A glutamate on a helix of a YCII-related domain-containing protein from Gammaproteobacteria sits at the heart of this binding site. The starting antibody Fv meets it with a lysine and surrounds it with hydrophobic side chains. All the structures and binding effects here are computed, not measured.

The target: MKYMLLIYNNPEQQPAYGTPEFETMMAGFFAANEKMKSDGVLVDGESLKEPQTATSVRIKAGKTETMDGPFAETREYLGGYYVVDVPDEESAIKYAEMIPSATFGTIEVRAMMDYNPAG

The starting design: VH: QVHLVQSGSELKKPGASVKVSCKASGYFSEYQLIKWVRQAPGQGLEWMGWILREYGYRAYAQGFTGRFVFSLDTSVDTAFLEISSLKTEDTGIYYCATQEQEVNEEEEGPGFALNVWGRGTLVTVSS VL: QSVLTQPPSASGTPGQSVNISCSGSSSLTDDTDVYWYQQLPGTAPKLLIYRNDKRPSGVPDRFSGSKSDTSASLAISGLRSEDEADYYCATKDDTTVSNLFGGGTKLTVL

Backbone model:
């Protein structure tokens, strides 16, 4: 069963770039990624650039609207994701606990839709 | 301030093993990575990889994924490099290094710079 | 295969200025920071320049760094005999927490 691990970063709790704490955080991400790969559960994963680089798009009354920045202005911003193929949610949560953003932000664990193309 | 004290020189024959130590003293954070760098005689610096104090996570550069093992004893704040089945081409100086934040300088640190180095351990492998 | 290229040697006389180059078409980008290390004979490397152009405490201001998209340079002004050493440029990969060192430049002060 596939689960998405949505990585939300809290800028107020993130270690500052170049500090030993930041380096430790990056090592933790590397180790989590290597563990998921070696266990054979990692399906996909990507990091996103800072939310300030985002462009939000919607169609309103048939017209495209764009705005600089992320759609939601929250304390925690989407920073990336993993997709894992594991037996159950408990297993997905165990992998989520390895991701440094579980400490410095939040990991949202959500089951992915299982589409059957025969239907 | 962190200081890294490395073990003394080693003279070994091919096929033997060696264990180099790197003791951290002074202020020591549970966040620290200990990095390893090799320098063969007359050659440049070569990245070997790292071990993270917390959880024992480690990574090895390409070419160091076999006979080279990083370990850590947190009870004495000492990192180790063990090289098994020694070859003559393993001869060189082995450095441990880490990053330390300069107090009250900037919010941003030195960006993974290696600003704390041990003095190095010479390992000589000859028949 | 990523490579940082440095001249194998450089030389100067006391009081002069010298530049040591570091280039890497695939290893240096806009998002890449460059670091410089000094290795005096018989000693461990010492951080000289971090994040392209910044000096740690205790490094004299006669050492300076600069970086463009595909190259970096270490400048040493007011050259002194104690500057005779090997100089290494380096980059990092934040994702793997790894370093890539240049081949080094032996500076001779004549």
């Amino acid at each position: 069963m596939k689960y998405m691990l949505l990585i939300y970063n809290n800028p107020e709790q993130q270690p500052a770039y170049g500090t030993p704490e930041f380096e430790t955080m990056m090592a933790g991400f590397f180790a989590a990624n290597e563990k998921m790969k070696s266990d054979g559960v990692l399906v996909d994963g990507e990091s996103l650039k800072e939310p300030q680089t985002a462009t939000s798009v919607r169609i309103k009354a048939g017209k495209t609207e764009t705005m600089d920045g992320p759609f939601a202005e929250t304390r925690e911003y989407l920073g990336g994701y993993y997709v894992v193929d594991v037996p159950d949610e408990e297993s997905a949560i165990k992998y989520a606990e390895m991701i440094p953003s579980a400490t410095f932000g939040t990991i949202e664990v959500r089951a992915m839709m299982d589409y059957n193309p025969a239907g | 301030q962190v200081h890294l004290v490395q073990s003394g020189s080693e003279l070994k024959k091919p096929g033997a093993s060696v264990k180099v130590s790197c003791k951290a003293s002074g202020y020591f954070s549970e966040y620290q990575l200990i990095k390893w760098v090799r320098q063969a005689p007359g050659q440049g610096l070569e990245w070997m990889g790292w071990i993270l104090r917390e959880y024992g996570y480690r990574a090895y550069a390409q070419g160091f994924t076999g006979r080279f093992v990083f370990s850590l004893d947190t009870s004495v704040d000492t990192a180790f490099l063990e090289i098994s089945s020694l070859k003559t081409e393993d001869t060189g100086i082995y450095y441990c290094a880490t990053q330390e934040q300069e107090v009250n300088e900037e919010e941003e640190g030195p960006g993974f710079a290696l600003n704390v180095w041990g003095r190095g351990t010479l390992v000589t492998v000859s028949s | 295969q990523s490579v940082l290229t440095q001249p194998p040697s450089a030389s100067g006389t006391p009081g002069q200025s010298v530049n040591i180059s570091c280039s890497g078409s695939s290893s240096l980008t806009d998002d890449t920071d460059v670091y410089w290390y000094q290795q005096l004979p018989g000693t461990a490397p010492k951080l000289l320049i971090y994040r392209n152009d910044k000096r740690p405490s205790g490094v004299p201001d006669r050492f300076s760094g600069s970086k463009s998209d595909t190259s970096a340079s270490l400048a040493i002004s007011g050259l002194r005999s104690e500057d005779e050493a090997d100089y290494y440029c380096a980059t990092k990969d934040d994702t793997t927490v790894s370093n890539l060192f240049g081949g080094g430049t032996k500076l001779t002060v004549l």

Numbering runs sequentially along each chain. Antibody residues are marked heavy or light, and the rest belong to the target. The glutamate is E23, paired with heavy K35. To one side lies the loop from Y17 to T19, and to the other the helix continues through A27, F30 and A31.

Is heavy Q99L worth prioritizing? Yes, predicted binding rises, and it becomes the working design. The glutamine in CDR-H3 rests against P20 and hydrogen bonds to the backbone of G18. Leucine gives up that bond, keeps P20 and reaches E23, while heavy E108 picks up Y17. Nonpolar packing seems to be worth more here than the hydrogen bond.

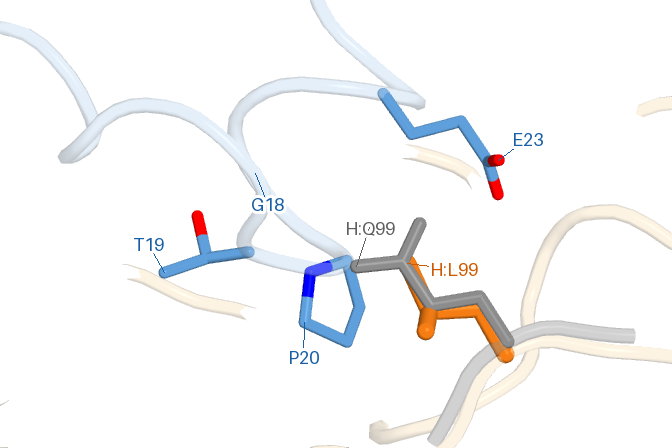
Heavy Q99L beside G18, P20 and E23, with the old side chain gray, the new one orange and target residues blue. Only one of the repeated predictions is pictured each time, with dashes for its possible hydrogen bonds; some don't hold up in repeat predictions, and the text doesn't count them.

What does heavy E30P/L52F/Y57R with light T96S do to binding? It sharply reduces it, by prediction. In the working design, heavy L52 touches T24, heavy Y57 covers G28 and A31, and light T96 meets F30, while heavy E30 has no steady partner. The candidate has no reliable pose, so crowding against the helix is only a guess.

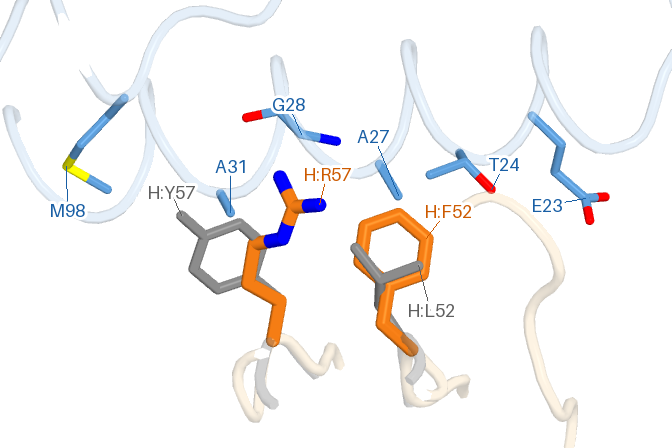
Heavy Y57R and L52F laid onto the earlier pose, near T24, G28 and A31.

Does heavy Q32S/Y57F/Q101H with light D94L bind better or worse? Better, in the model, and all four substitutions carry forward. Without its hydroxyl, heavy F57 in CDR-H2 leaves G28 and spreads over F30, A31 and E34. Heavy H101 keeps P20, adds T19 and E21, and hydrogen bonds to the latter. Light L94 settles against Y17, which the aspartate only grazes, and heavy position 32 stays at the fringe of T24. These gains apparently outweigh losses such as the backbone bond between heavy G109 and Y17, though no single substitution can claim the credit.

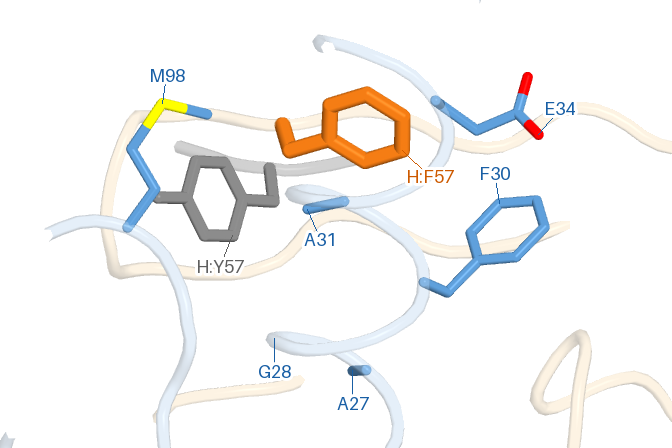
Heavy Y57F with G28, F30, A31 and E34.

What affinity change is expected from heavy Y55F with light T95M? An increase, and both join the working design. Heavy Y55 in CDR-H2 only brushes E97 and M98, whereas phenylalanine packs against M98, a natural partner for an aromatic ring. Light position 95 hardly reaches F30 either way. That points to the phenylalanine, although it is not tested alone.

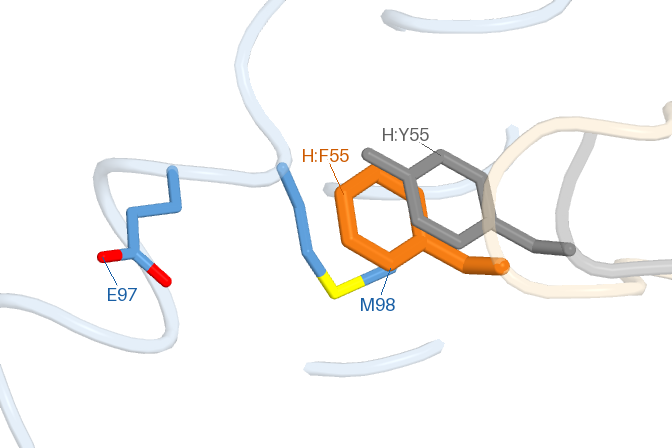
Heavy Y55F beside E97 and M98.

Is heavy F55L/F57Y an upgrade? No, it is a predicted downgrade. Heavy L55 lets go of M98, and the restored heavy Y57 holds A31 but loses F30 and E34. The hydrogen bond from heavy H101 to E21 also disappears. This end of the site seems to prefer plain aromatic rings.

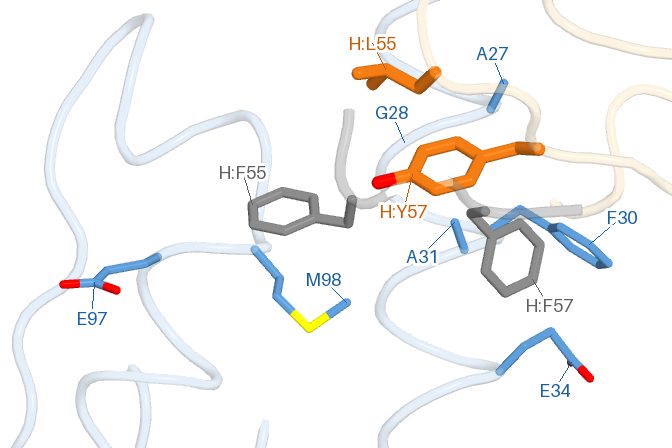
Heavy F57Y and F55L with F30, A31, E34 and M98.

Would heavy W50V with light V97W bind any differently? Yes, it is expected to bind far more weakly. Heavy W50 lies over A27 and F30, and light V97 fits against E23, M26 and A27. Swapping them leaves no trustworthy pose, which suggests that bulk cannot simply move from one chain to the other.

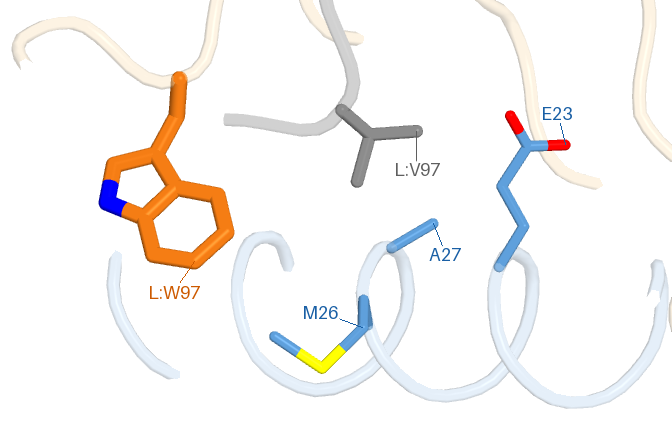
Light V97W laid onto the earlier pose, against E23, M26 and A27.

Should heavy A59Y/L99A move up the list to make? No, predicted binding falls steeply. Heavy Y59 turns a glancing contact with F30 into real packing, and heavy A99 still touches P20, although heavy F112 loses G18. The contacts do not explain so large a drop, but losing leucine's bulk may contribute.

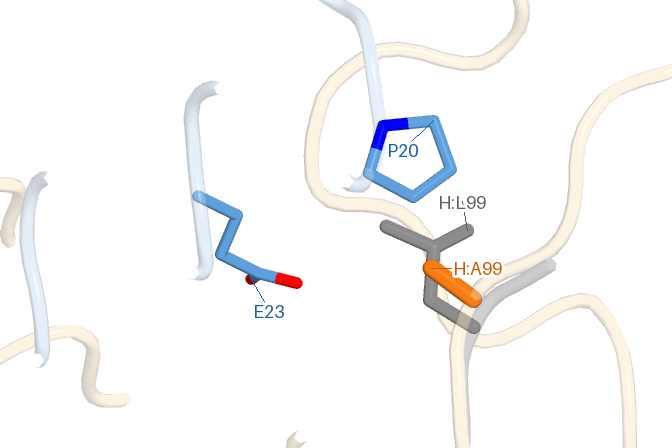
Heavy L99A beside P20 and E23.

What is the consequence of heavy L52I/E100L/G109N with light L94Y? Computed binding is greatly reduced. Heavy position 52 moves from A27 to T24, light Y94 loosens its hold on Y17, and heavy position 100 remains marginal to P20. Heavy N109 actually gains a hydrogen bond to the Y17 backbone and closer contact with G18. Replacing a flexible glycine might strain CDR-H3, but the cause is unclear.

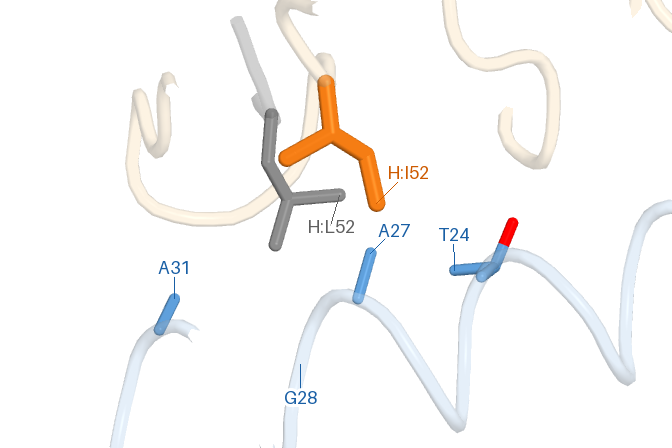
Heavy L52I near T24, A27, G28 and A31.

Does heavy L33F with light V97T bind better or worse than the working design? Much worse, according to the prediction. Both original side chains pack against E23 and A27. In a shifted pose, the larger heavy F33 adds T24, the polar light T97 keeps only M26, and heavy F55 loses M98. Changing the central fit appears to unsettle the edges too.

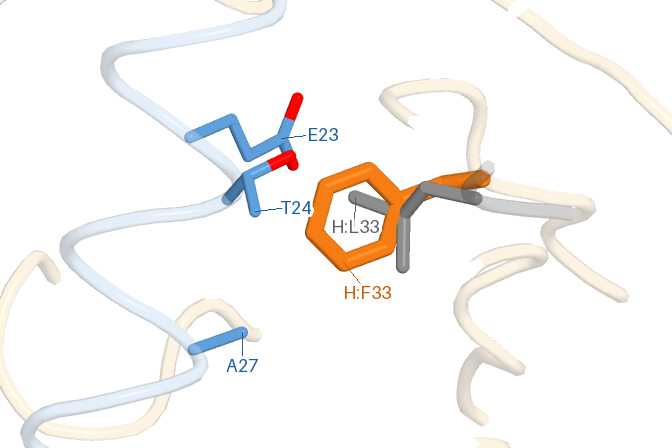
Heavy L33F with E23, T24 and A27, the old binder laid onto the new pose.

How is affinity expected to change with heavy F55L/H101F? It decreases a great deal. Leucine again misses M98. Heavy F101 retains T19 and P20 but loses E21, having no ring nitrogen to make histidine's hydrogen bond. Either loss could matter.

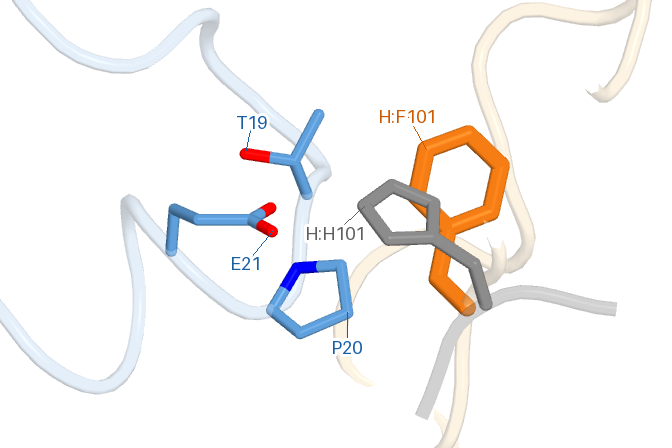
Heavy H101F beside T19, P20 and E21.

Is heavy F55L/L99N/H101F with light M95S a step up? No, it is modelled as a big step down. Heavy L55 drops M98, heavy F101 keeps only P20, and the polar heavy N99 merely skims P20 and E23. Light position 95 stays peripheral to F30. Thinner packing in several places is the likely cost.

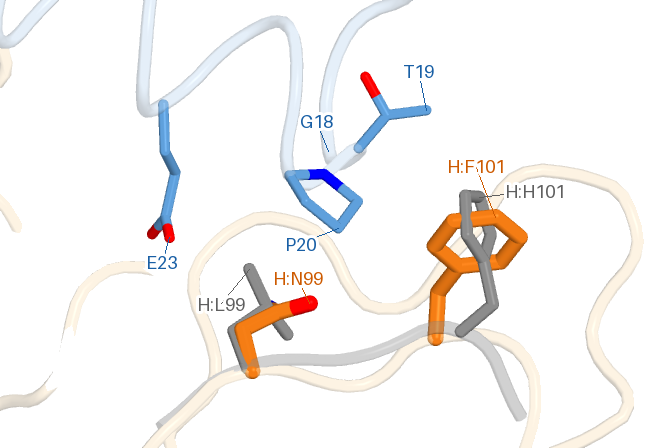
Heavy H101F and L99N near T19, P20 and E23, the old binder laid onto the new pose.

Would heavy L33K/F112Y with light K92G/V97Y change binding? Yes, predicted binding is far weaker. All four original residues touch E23, and light K92 forms a salt bridge with it that glycine cannot make. No dependable pose emerges, plausibly because so much of the glutamate's surroundings changes at once.

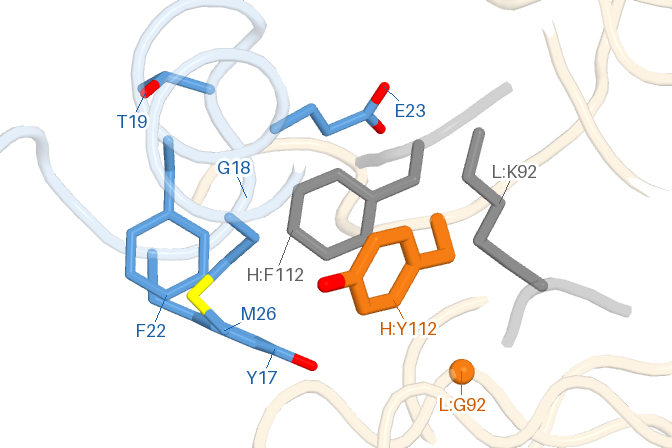
Heavy F112Y and light K92G with Y17, F22, E23 and M26.

Does heavy F112L deserve priority? No, computed binding falls. The CDR-H3 phenylalanine spans Y17, G18, F22 and E23, where loop meets helix. Leucine keeps three of these but loses G18, and new contacts to Y17 from light D33 and light R51 do not compensate. The broad ring probably fills this corner better.

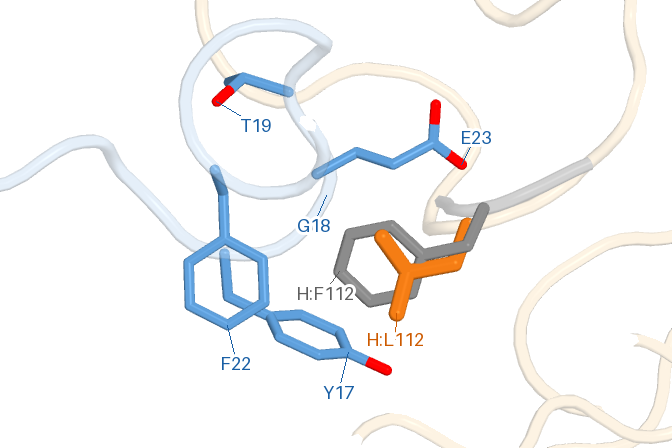
Heavy F112L among Y17, G18, F22 and E23.

What does heavy L33Y/L99K/E100F/E108Q mean for binding? A large predicted reduction, with no convincing pose. Heavy E100 and heavy E108 scarcely touch the target, so suspicion falls on the leucines. Tyrosine may be too large against E23 and A27, and lysine would bring a charge up to the nonpolar P20.

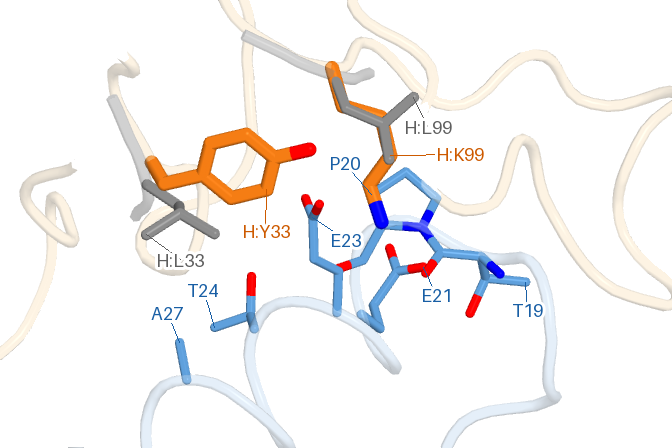
Heavy L33Y and L99K laid onto the earlier pose, near P20, E23 and A27.

Is heavy L33R/W50N/L99R/F112E a better or worse binder to order? Far worse, by prediction. Four hydrophobic residues that cover the site from Y17 to F30 become charged or polar, and the antibody cannot be placed with confidence. Arginines near E23 might look attractive, but they seem unable to replace that packing.

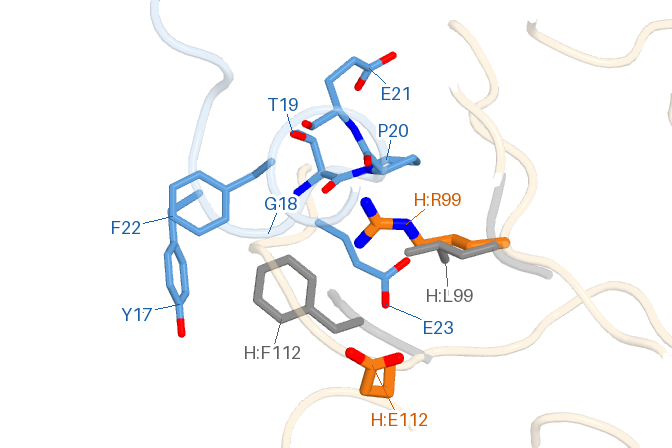
Heavy F112E and L99R laid onto the earlier pose, near Y17, P20, F22 and E23.

What affinity change is expected for heavy F57D/F112L? A large decrease. Heavy D57 keeps only A31, heavy L112 keeps only Y17 and F22, and heavy F55 slips off M98. Since heavy F112L alone costs less, the aspartate probably adds to the damage, trading a ring against F30 for a negative charge near E34.

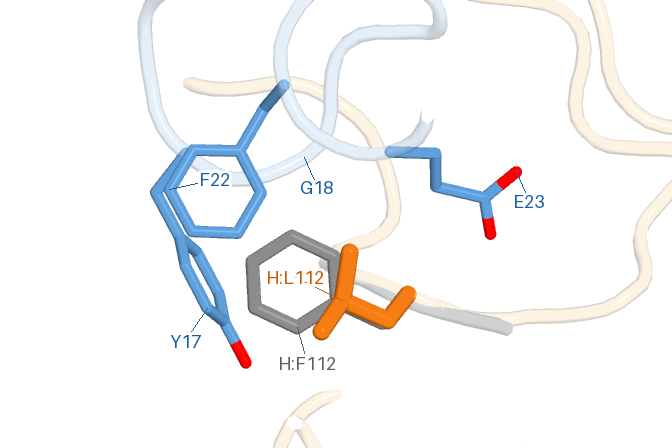
Heavy F112L with Y17, G18, F22 and E23, the old binder laid onto the new pose.

The best design overall carries heavy Q32S/Y55F/Y57F/Q99L/Q101H and light D94L/T95M, and it is predicted to bind far better than the start.

Its sequence: VH: QVHLVQSGSELKKPGASVKVSCKASGYFSEYSLIKWVRQAPGQGLEWMGWILREFGFRAYAQGFTGRFVFSLDTSVDTAFLEISSLKTEDTGIYYCATLEHEVNEEEEGPGFALNVWGRGTLVTVSS VL: QSVLTQPPSASGTPGQSVNISCSGSSSLTDDTDVYWYQQLPGTAPKLLIYRNDKRPSGVPDRFSGSKSDTSASLAISGLRSEDEADYYCATKDLMTVSNLFGGGTKLTVL

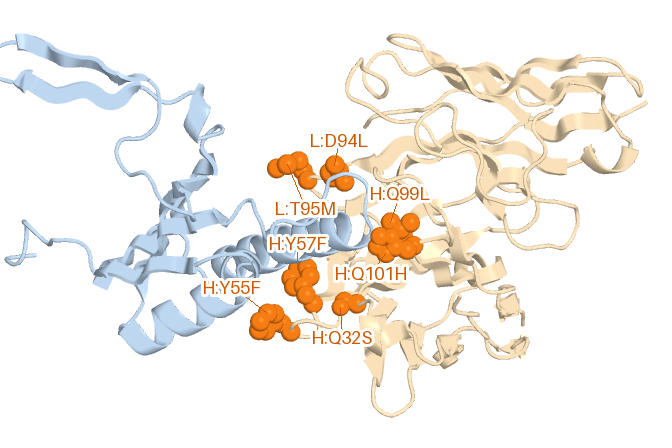
The final complex, with the target pale blue, the binder pale orange and side chains that differ from the start as orange spheres.

The predictions favor a snug, mostly hydrophobic surface with a few well-placed polar groups. At the center, heavy K35 and light K92 pair with E23, while heavy L33, heavy W50 and light V97 pack along the helix, though the roles of these residues are never tested singly. Toward the loop, the clearest preferences are for heavy L99 against P20 and the ring of heavy F112 across Y17 and F22. They are accompanied by light L94 on Y17 and by hydrogen bonds from heavy H101 to E21 and from the heavy G111 backbone to G18. At the far end, the favored design offers phenylalanines, heavy F55 to M98 and heavy F57 to F30, A31 and E34.

The predictions argue against shrinking those rings, adding bulk at heavy 33 or light 97, and putting charges where hydrophobic side chains meet the target.